# Varying a minibinder against a Chloroflexota DUF4288 protein

The surface covered by this 67-residue minibinder was a largely helical patch on a DUF4288 domain-containing protein from Chloroflexota, where tyrosines and aliphatic side chains lay among polar and charged ones. All structures and binding outcomes described here were computed, and none was measured.

Target sequence: MSPNCAECGANLSEGVSCQSIYESFLALEYTDYGYGEVHMLTVACFMIQHRRYSDEALIWIEQKLHDYFERGIPVDQIRRRAEIETDQTRRAWKVIRQADAPPLPEIAWSMTIVDVAANYQDAQSYCELVERWARITLHEMKPLLTKS

Starting binder sequence: LKGLTPLQQLLADAILAYLRRELGVTEEDVERIPALYEVFRELVVEPTMSVDYLRRKVREALEEARR

This is the structural model for those sequences.
Amino acid sequence: MSPNCAECGANLSEGVSCQSIYESFLALEYTDYGYGEVHMLTVACFMIQHRRYSDEALIWIEQKLHDYFERGIPVDQIRRRAEIETDQTRRAWKVIRQADAPPLPEIAWSMTIVDVAANYQDAQSYCELVERWARITLHEMKPLLTKS
Amino acid sequence: LKGLTPLQQLLADAILAYLRRELGVTEEDVERIPALYEVFRELVVEPTMSVDYLRRKVREALEEARR
């Protein structure tokens, strides 16, 4: 039996965690820049699905994903602005969810990091999978933005 | 860097290889120049920033060190 991630629900192989997959994806970006073309989407999906963002960051990242998918703003332009806007010397809010923050609702994500890891074969297919992952994440994340 | 998990070590090794291959920055340079060490540590410990961020910060750190 494979363990499931307690945060995103991904069905994991023995000895594998979502964090380990995420860090391996980031390492790929340093060996082949093509994997980094979607860097902002990779980070966003991981952080959203593992409840790492503050409430303010969730609102902010949802807008950035919407800009990408609905307004066609290139991912490298969004990433550059995101790096500036999340610079702690420039902003009044924290990106990372604090330990005392109210818990976020659970979401049954239709696509998780394991789906990307299991199916990519090269930088191009990785980017296509991450883009799909991000579109699904954007579609399903609305309950994280609603305080009930 | 001490206390890294095996996966943080994988990322650290990838970053160091990139630095040497693409930017001519050795592991000794990272150990010797504080601004480089801090950027390297940031990317390994809290891995949310991009390769482009690393390139910019390395350029800035090397320019500062030449003064």
């Amino acid at each position: 039996m494979s363990p499931n991630c307690a945060e995103c629900g991904a069905n994991l192989s023995e000895g594998v965690s979502c964090q380990s997959i995420y860090e391996s994806f980031l390492a790929l970006e340093y060996t082949d820049y093509g994997y980094g073309e979607v860097h902002m989407l990779t980070v966003a999906c991981f952080m959203i699905q593992h409840r790492r963002y503050s409430d303010e960051a969730l609102i902010w990242i949802e807008q950035k994903l919407h800009d990408y998918f609905e307004r066609g703003i290139p991912v490298d332009q969004i990433r550059r602005r995101a790096e500036i806007e999340t610079d702690q010397t420039r902003r009044a809010w924290k990106v990372i969810r604090q330990a005392d923050a109210p818990p976020l609702p659970e979401i049954a994500w239709s696509m998780t990091i394991v789906d990307v890891a299991a199916n990519y074969q090269d930088a191009q297919s990785y980017c296509e999978l991450v883009e799909r992952w991000a579109r699904i994440t954007l579609h399903e994340m609305k309950p994280l933005l609603t305080k009930s | 860097l001490k206390g890294l998990t095996p996966l943080q070590q994988l990322l650290a090794d990838a970053i160091l290889a990139y630095l040497r291959r693409e930017l001519g920055v050795t592991e000794e340079d990272v150990e010797r120049i504080p601004a480089l060490y801090e950027v390297f540590r940031e990317l390994v410990v809290e891995p949310t920033m991009s390769v482009d961020y690393l390139r910019r910060k390395v350029r800035e750190a090397l320019e500062e060190a030449r003064r």

The binder met this patch with helix 1, helix 4 and the loop leading into helix 4. Helix 1 ran along the target from Ser20 to Tyr30, the loop reached target Tyr22 and His39, and helix 4 lay against target Tyr30, Tyr33 and Glu83. Each round mutated the best design so far and was judged against it.

## The binder face around target Tyr30

Round 1 tested p.Tyr18Ile + p.Val51Trp. Binder Tyr18, in helix 1, had rested on target Tyr30, and binder Val51, in helix 4, on target Glu29, Tyr30 and Tyr33. My read of the prediction was a probable loss in affinity. The variant could not be placed reliably on the target. Losing one ring or crowding in a larger one could each have hurt, and neither mutation was kept.

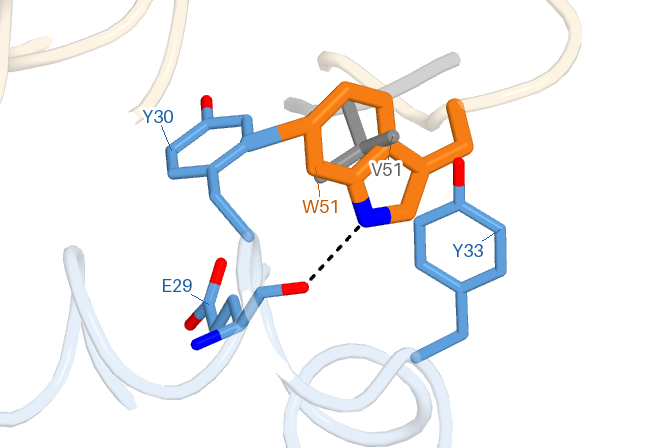
The site of p.Val51Trp, with the old side chain gray, the new one orange, and target Glu29, Tyr30 and Tyr33 blue. These views use one predicted model apiece and draw its polar contacts as dashes; the text counts only contacts that most of the models share.

Round 2, p.Tyr18Phe, removed only the hydroxyl from the binder ring that touched target Tyr30. Predicted binding by this variant resembled that of the starting design, which stayed in place. Phe18 still lay against Tyr30, although binder Asp52 lost its hydrogen bond to target Tyr33. The ring alone seemed sufficient for this contact.

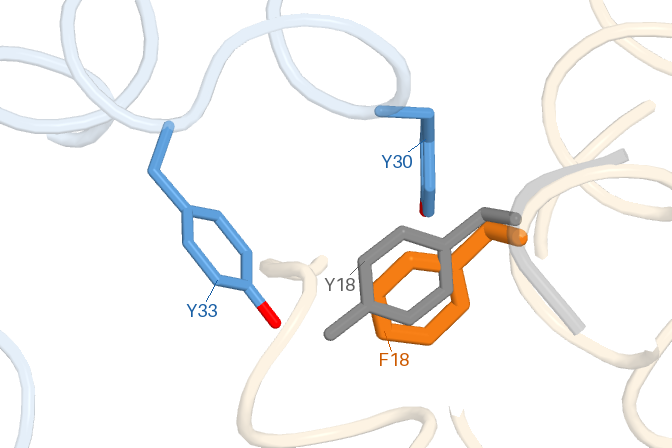
Binder p.Tyr18Phe beside target Tyr30 and Tyr33.

Round 3 introduced p.Leu11His in helix 1, where the leucine had nestled against target Leu26, Ala27 and Tyr30. With histidine in place, modelled binding was weaker than for the starting design. No dependable arrangement of the complex emerged, but a polar ring plausibly made a poor partner for this mostly nonpolar patch.

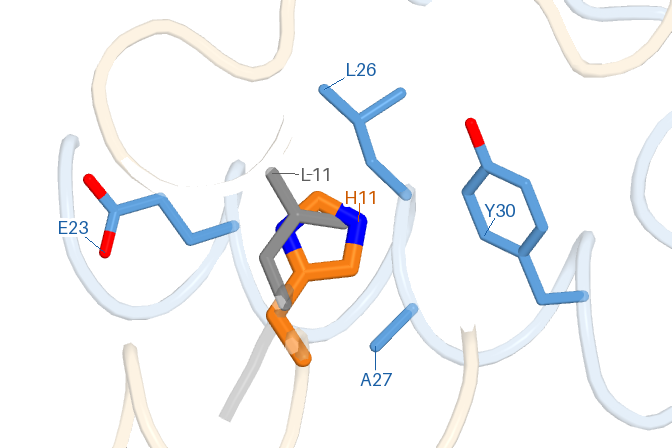
Binder p.Leu11His among target Glu23, Leu26, Ala27 and Tyr30.

Round 4 considered p.Leu11Arg, replacing the same leucine over target Leu26, Ala27 and Tyr30. It tended to worsen predicted binding, so the leucine stayed. The arginine's contacts remained uncertain. Burying a charge is costly, and nearby target Glu23 apparently offered too little compensation.

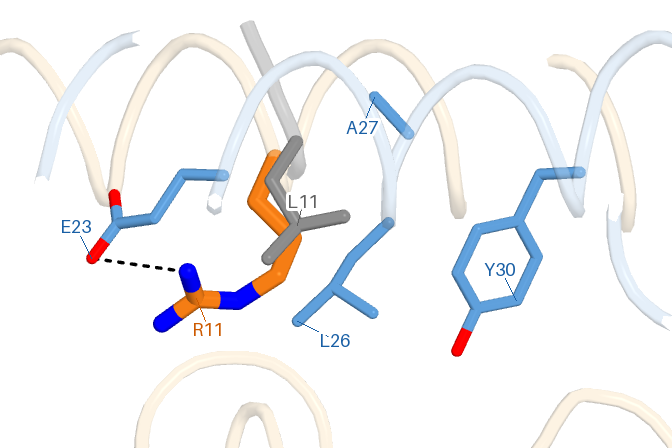
Binder p.Leu11Arg among target Glu23, Leu26, Ala27 and Tyr30.

## Helix 4 and its neighbours

Round 5 changed helix 4 with p.Asp52Pro + p.Leu54Phe. Binder Asp52 had touched and hydrogen-bonded to target Tyr33 and formed a salt bridge with target Arg79, while binder Leu54 had leaned on target Tyr30. The computed outcome for binding was an improvement, and both mutations were carried forward.

Pro52 kept contact with Tyr33 without either polar interaction, and Phe54 stayed on Tyr30. That target tyrosine also gained contact with binder Leu43 and lost it with binder Leu11. Proline may have steadied the beginning of the helix, and phenylalanine may have fitted the target ring better, but this round could not divide the credit.

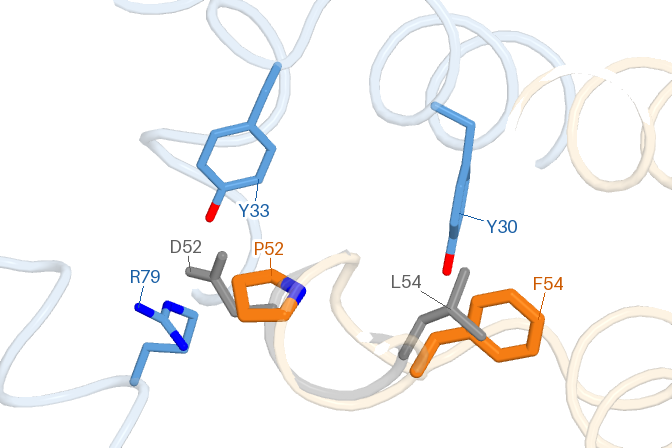
Binder p.Asp52Pro + p.Leu54Phe with target Tyr30, Tyr33 and Arg79.

Round 6 made p.Pro47Ile in the loop. The proline had sat against target Tyr22 and Leu26, with a hydrogen bond from its backbone to Tyr22. Predicted affinity, with the best design so far as reference, decreased sharply. No trustworthy binding geometry was found. The rigid proline, which was retained, probably helped shape the loop to fit the target.

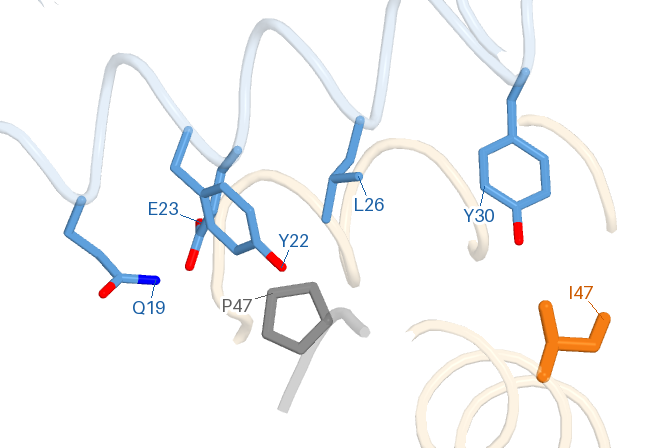
The p.Pro47Ile variant laid onto the earlier design's pose, near target Gln19, Tyr22, Glu23, Leu26 and Tyr30.

Round 7 combined p.Tyr18Val + p.Arg56Asn. Binder Tyr18 had covered target Tyr30, whereas Arg56, in helix 4, had only grazed target Glu83. I read the prediction as a large loss in affinity, and the pair was dropped. The new contacts could not be assigned. As in round 1, a branched aliphatic residue had replaced the ring at position 18, suggesting that the ring mattered, although a second mutation clouded both comparisons.

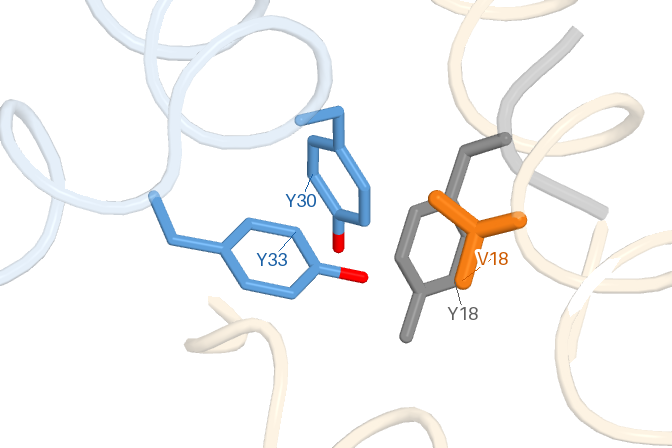
Binder p.Tyr18Val beside target Tyr30 and Tyr33.

## The ends of helix 1

Round 8 tested p.Leu7Asp + p.Tyr18Phe. Binder Leu7 had touched target Gln19 and Ser20, and binder Tyr18 had touched target Tyr30. Modelled binding by the variant resembled that of the best design so far, so neither mutation was adopted.

Asp7 kept contact with Ser20 but sat near the like charge of target Glu23. Phe18 reached target Tyr30 and Tyr33. Binder Glu22 and Arg55 gained hydrogen bonds to Tyr33, while binder Pro52 left that ring and binder Ser50 lost its hydrogen bond to target Glu83. These gains and losses may have cancelled out.

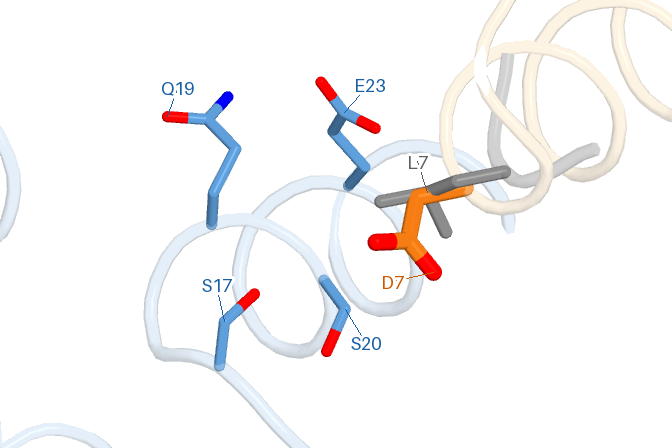
Binder p.Leu7Asp near target Ser17, Gln19, Ser20 and Glu23.

Round 9 replaced the same leucine, next to target Gln19 and Ser20, through p.Leu7Gln. With glutamine in place, predicted binding was far stronger, and this became the best design so far. Gln7 rested on Ser20, and binder Met49 gained a backbone hydrogen bond to target Tyr30. A neutral amide plausibly suited this polar edge without aspartate's repulsion from target Glu23, although the contacts hardly explained so large a gain.

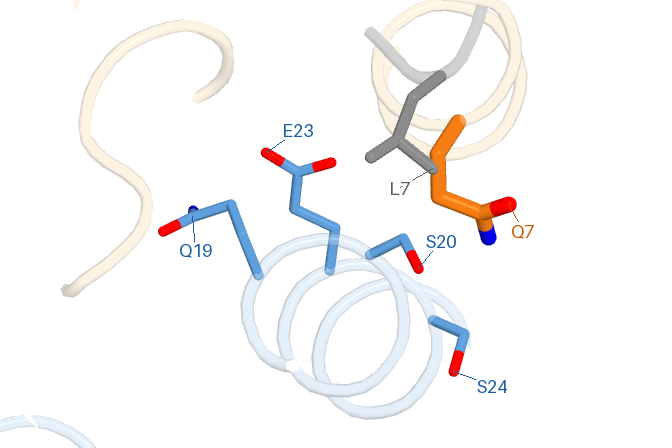
Binder p.Leu7Gln near target Gln19, Ser20, Glu23 and Ser24.

## The loop and its flanking helices

Round 10 considered p.Thr48Lys, at a loop residue that had touched target Val43 and hydrogen-bonded through its backbone to target His39. The mutation greatly worsened computed binding and was discarded. The variant had no well-defined placement, but a long, charged lysine may have been hard to accommodate where the compact threonine had met a nonpolar side chain.

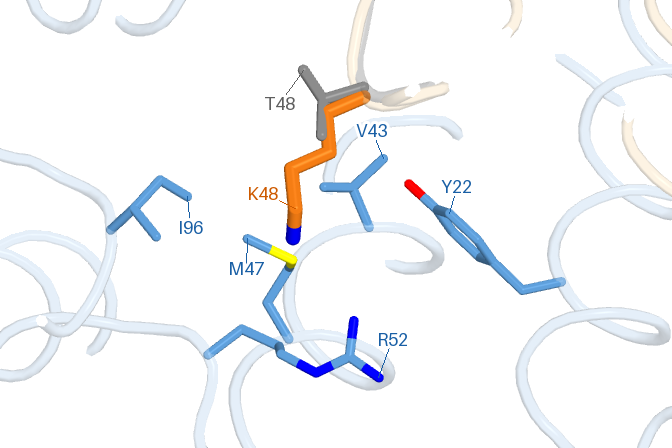
The p.Thr48Lys variant laid onto the earlier design's pose, near target Tyr22, Val43, Met47, Arg52 and Ile96.

Round 11 changed the binder by p.Pro47Ala + p.Tyr53Asp. Pro47 had contacted target Tyr22 and Leu26, and Tyr53, in helix 4, had lain on target Glu83. The predicted outcome for binding was a steep decline, so both original residues stayed.

Ala47 kept the backbone hydrogen bond to Tyr22 but lost the proline's packing. Asp53 formed a salt bridge with target Arg79 while approaching the negative Glu83, and binder Pro52 lost contact with target Tyr33. Poorer loop packing, charge repulsion or both probably outweighed the new salt bridge.

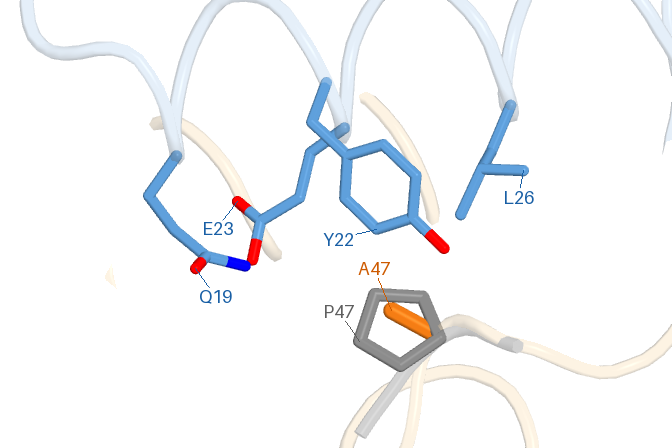
Binder p.Pro47Ala with target Gln19, Tyr22, Glu23 and Leu26.

Round 12 made p.Leu43Ala in helix 3, shortening a side chain that had come against target Tyr30 in round 5. Predicted affinity increased greatly over the best design so far, and the mutation was carried forward. Ala43 only brushed Tyr30, while binder Leu11 regained its contact with that ring. Binder Pro47 stopped packing against target Tyr22, and binder Met49 lost its backbone hydrogen bond to Tyr30. The leucine may have crowded the target ring, so that a smaller residue allowed a better fit despite the lost contacts.

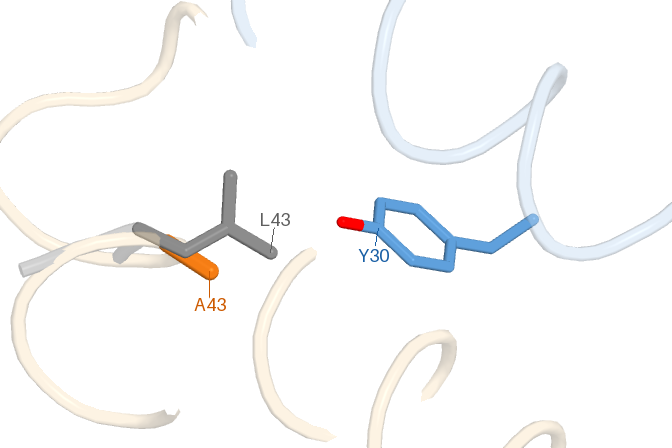
Binder p.Leu43Ala beside target Tyr30.

Round 13 tested p.Val51Ala, trimming the helix 4 valine that sat among target Glu29, Tyr30 and Tyr33. My read of the prediction was a probable loss in affinity, and valine was kept. Ala51 reached only Tyr30, and binder Pro52 no longer touched Tyr33. Alanine seemed too small to fill the space.

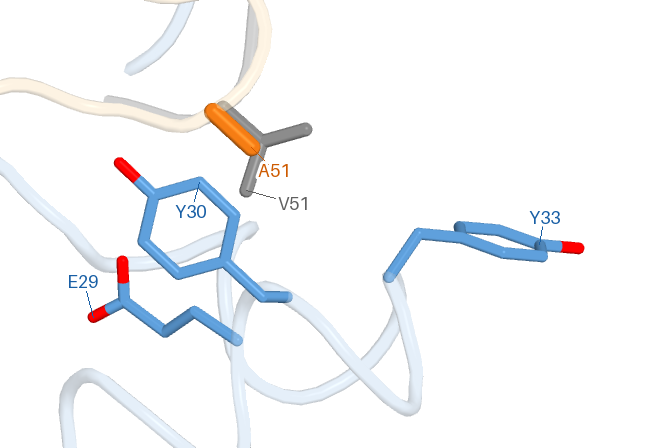
Binder p.Val51Ala among target Glu29, Tyr30 and Tyr33.

Round 14, p.Val51Met, put a longer side chain in the valine's place between target Glu29, Tyr30 and Tyr33. Modelled binding by this variant trailed far behind that of the best design so far. Like alanine, methionine touched only Tyr30, and binder Pro52 again lost Tyr33. Since shorter and longer residues gave up the same contacts, the site probably favored valine's compact, branched shape.

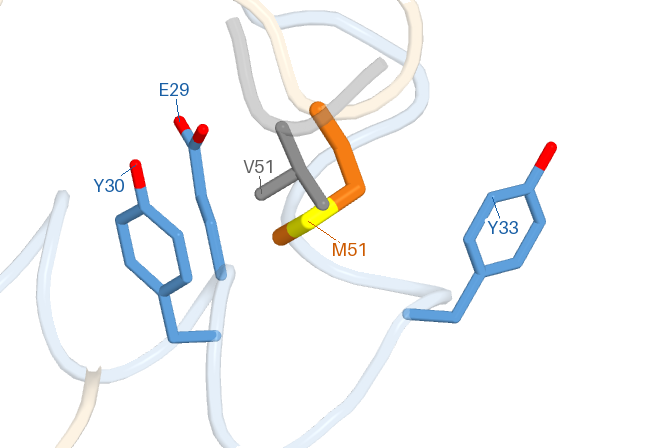
Binder p.Val51Met among target Glu29, Tyr30 and Tyr33.

## Along the target helix from Leu26 to Tyr30

Round 15 combined p.Leu11His + p.Phe54Ile. Binder Leu11 had contacted target Leu26, Ala27 and Tyr30, and binder Phe54 had also met Tyr30. With both mutations in place, predicted binding was far weaker, and neither was kept. Both new residues retained those partners, and binder Gln7 added contacts with target Glu23 and Ser24, so the contacts alone did not explain the drop. Histidine's polarity probably contributed, as round 3 suggested, and losing the ring at position 54 may have added to the cost.

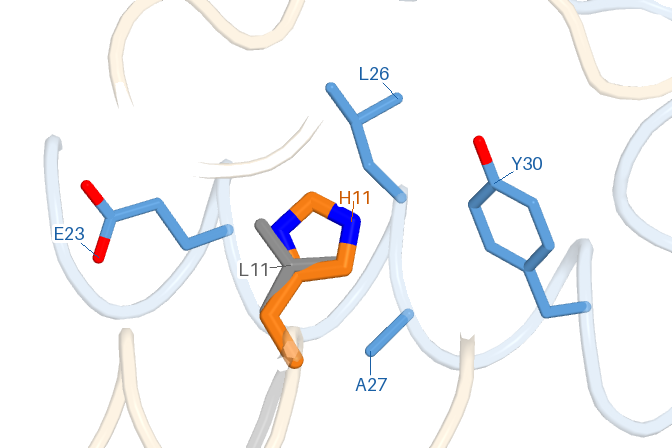
Binder p.Leu11His against target Glu23, Leu26, Ala27 and Tyr30.

Round 16 considered p.Leu10Val + p.Phe54Ile. Leu10, in helix 1, had only skimmed target Ala27, while binder Phe54 had rested on target Tyr30. The pair tended to worsen computed binding and was set aside. Val10 remained marginal, and Ile54 scarcely reached Tyr30. Reduced packing at position 54 seemed the likelier cause, although that mutation was never tested alone.

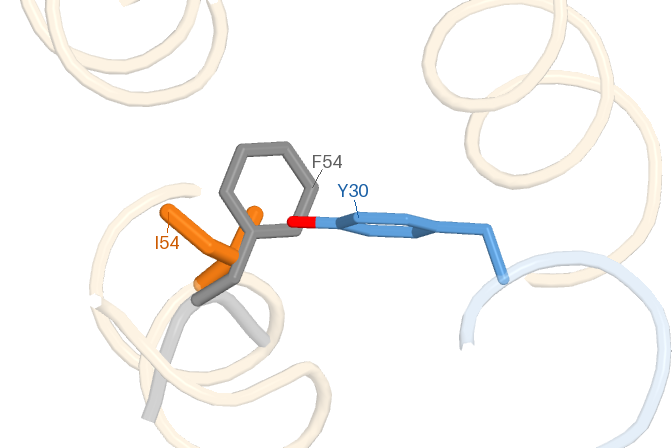
Binder p.Phe54Ile beside target Tyr30.

Round 17 changed helix 1 with p.Arg21Tyr, replacing an arginine that had hydrogen-bonded to the backbone of target Tyr30. The predicted outcome for binding was a large decline, and arginine stayed. Tyr21 made no consistent contact with the target. Its stiff ring presumably could not deliver a hydrogen-bond donor to the spot that the long, flexible arginine had reached.

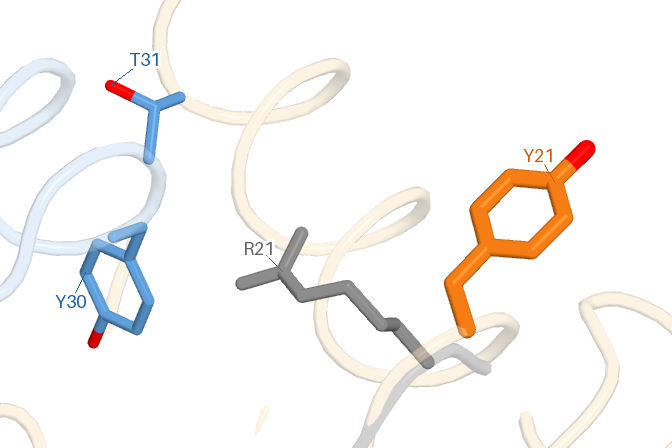
Binder p.Arg21Tyr near target Tyr30 and Thr31.

## The interface as a whole

The best design overall came from round 12 and carried p.Leu7Gln + p.Leu43Ala + p.Asp52Pro + p.Leu54Phe. Its predicted binding was far better than that of the starting design, and its interface was modelled with confidence.

Final binder sequence: LKGLTPQQQLLADAILAYLRRELGVTEEDVERIPALYEVFREAVVEPTMSVPYFRRKVREALEEARR

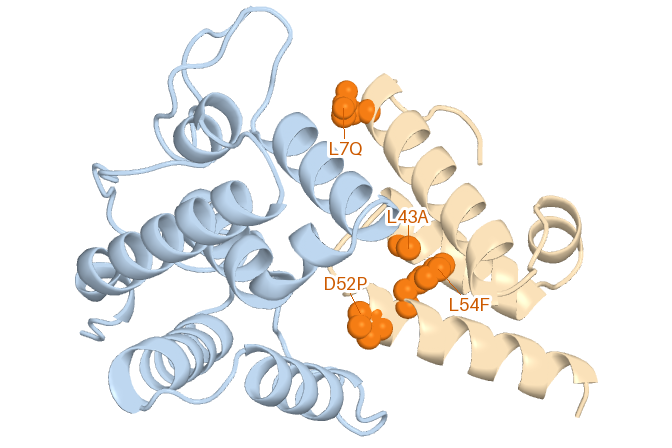
The whole final complex, with the target pale blue, the binder pale orange and the side chains that differ from the start as orange spheres.

The predictions favored a close-fitting, largely nonpolar surround for target Tyr30, built from binder Leu11, Ile15, Tyr18, Val51 and Phe54. They preferred leucine at binder position 11, valine at 51, a small alanine at 43 and, less certainly, aromatic rings at 18 and 54. Binder Pro52, against target Tyr33, was favored together with Phe54. Around this centre, they favored a neutral, polar glutamine at 7, arginine at 21 to reach the target backbone, and Pro47 and Thr48 in the loop that hydrogen-bonded to target Tyr22 and His39.

The predictions argued against polar or charged residues at binder position 11, shrinking or lengthening Val51, and replacing Pro47. They also disfavored lysine at 48, tyrosine at 21 and possibly an acid at 53 beside target Glu83. Overall, they appeared to reward side chains of suitable size and polarity more than added bulk or extra salt bridges.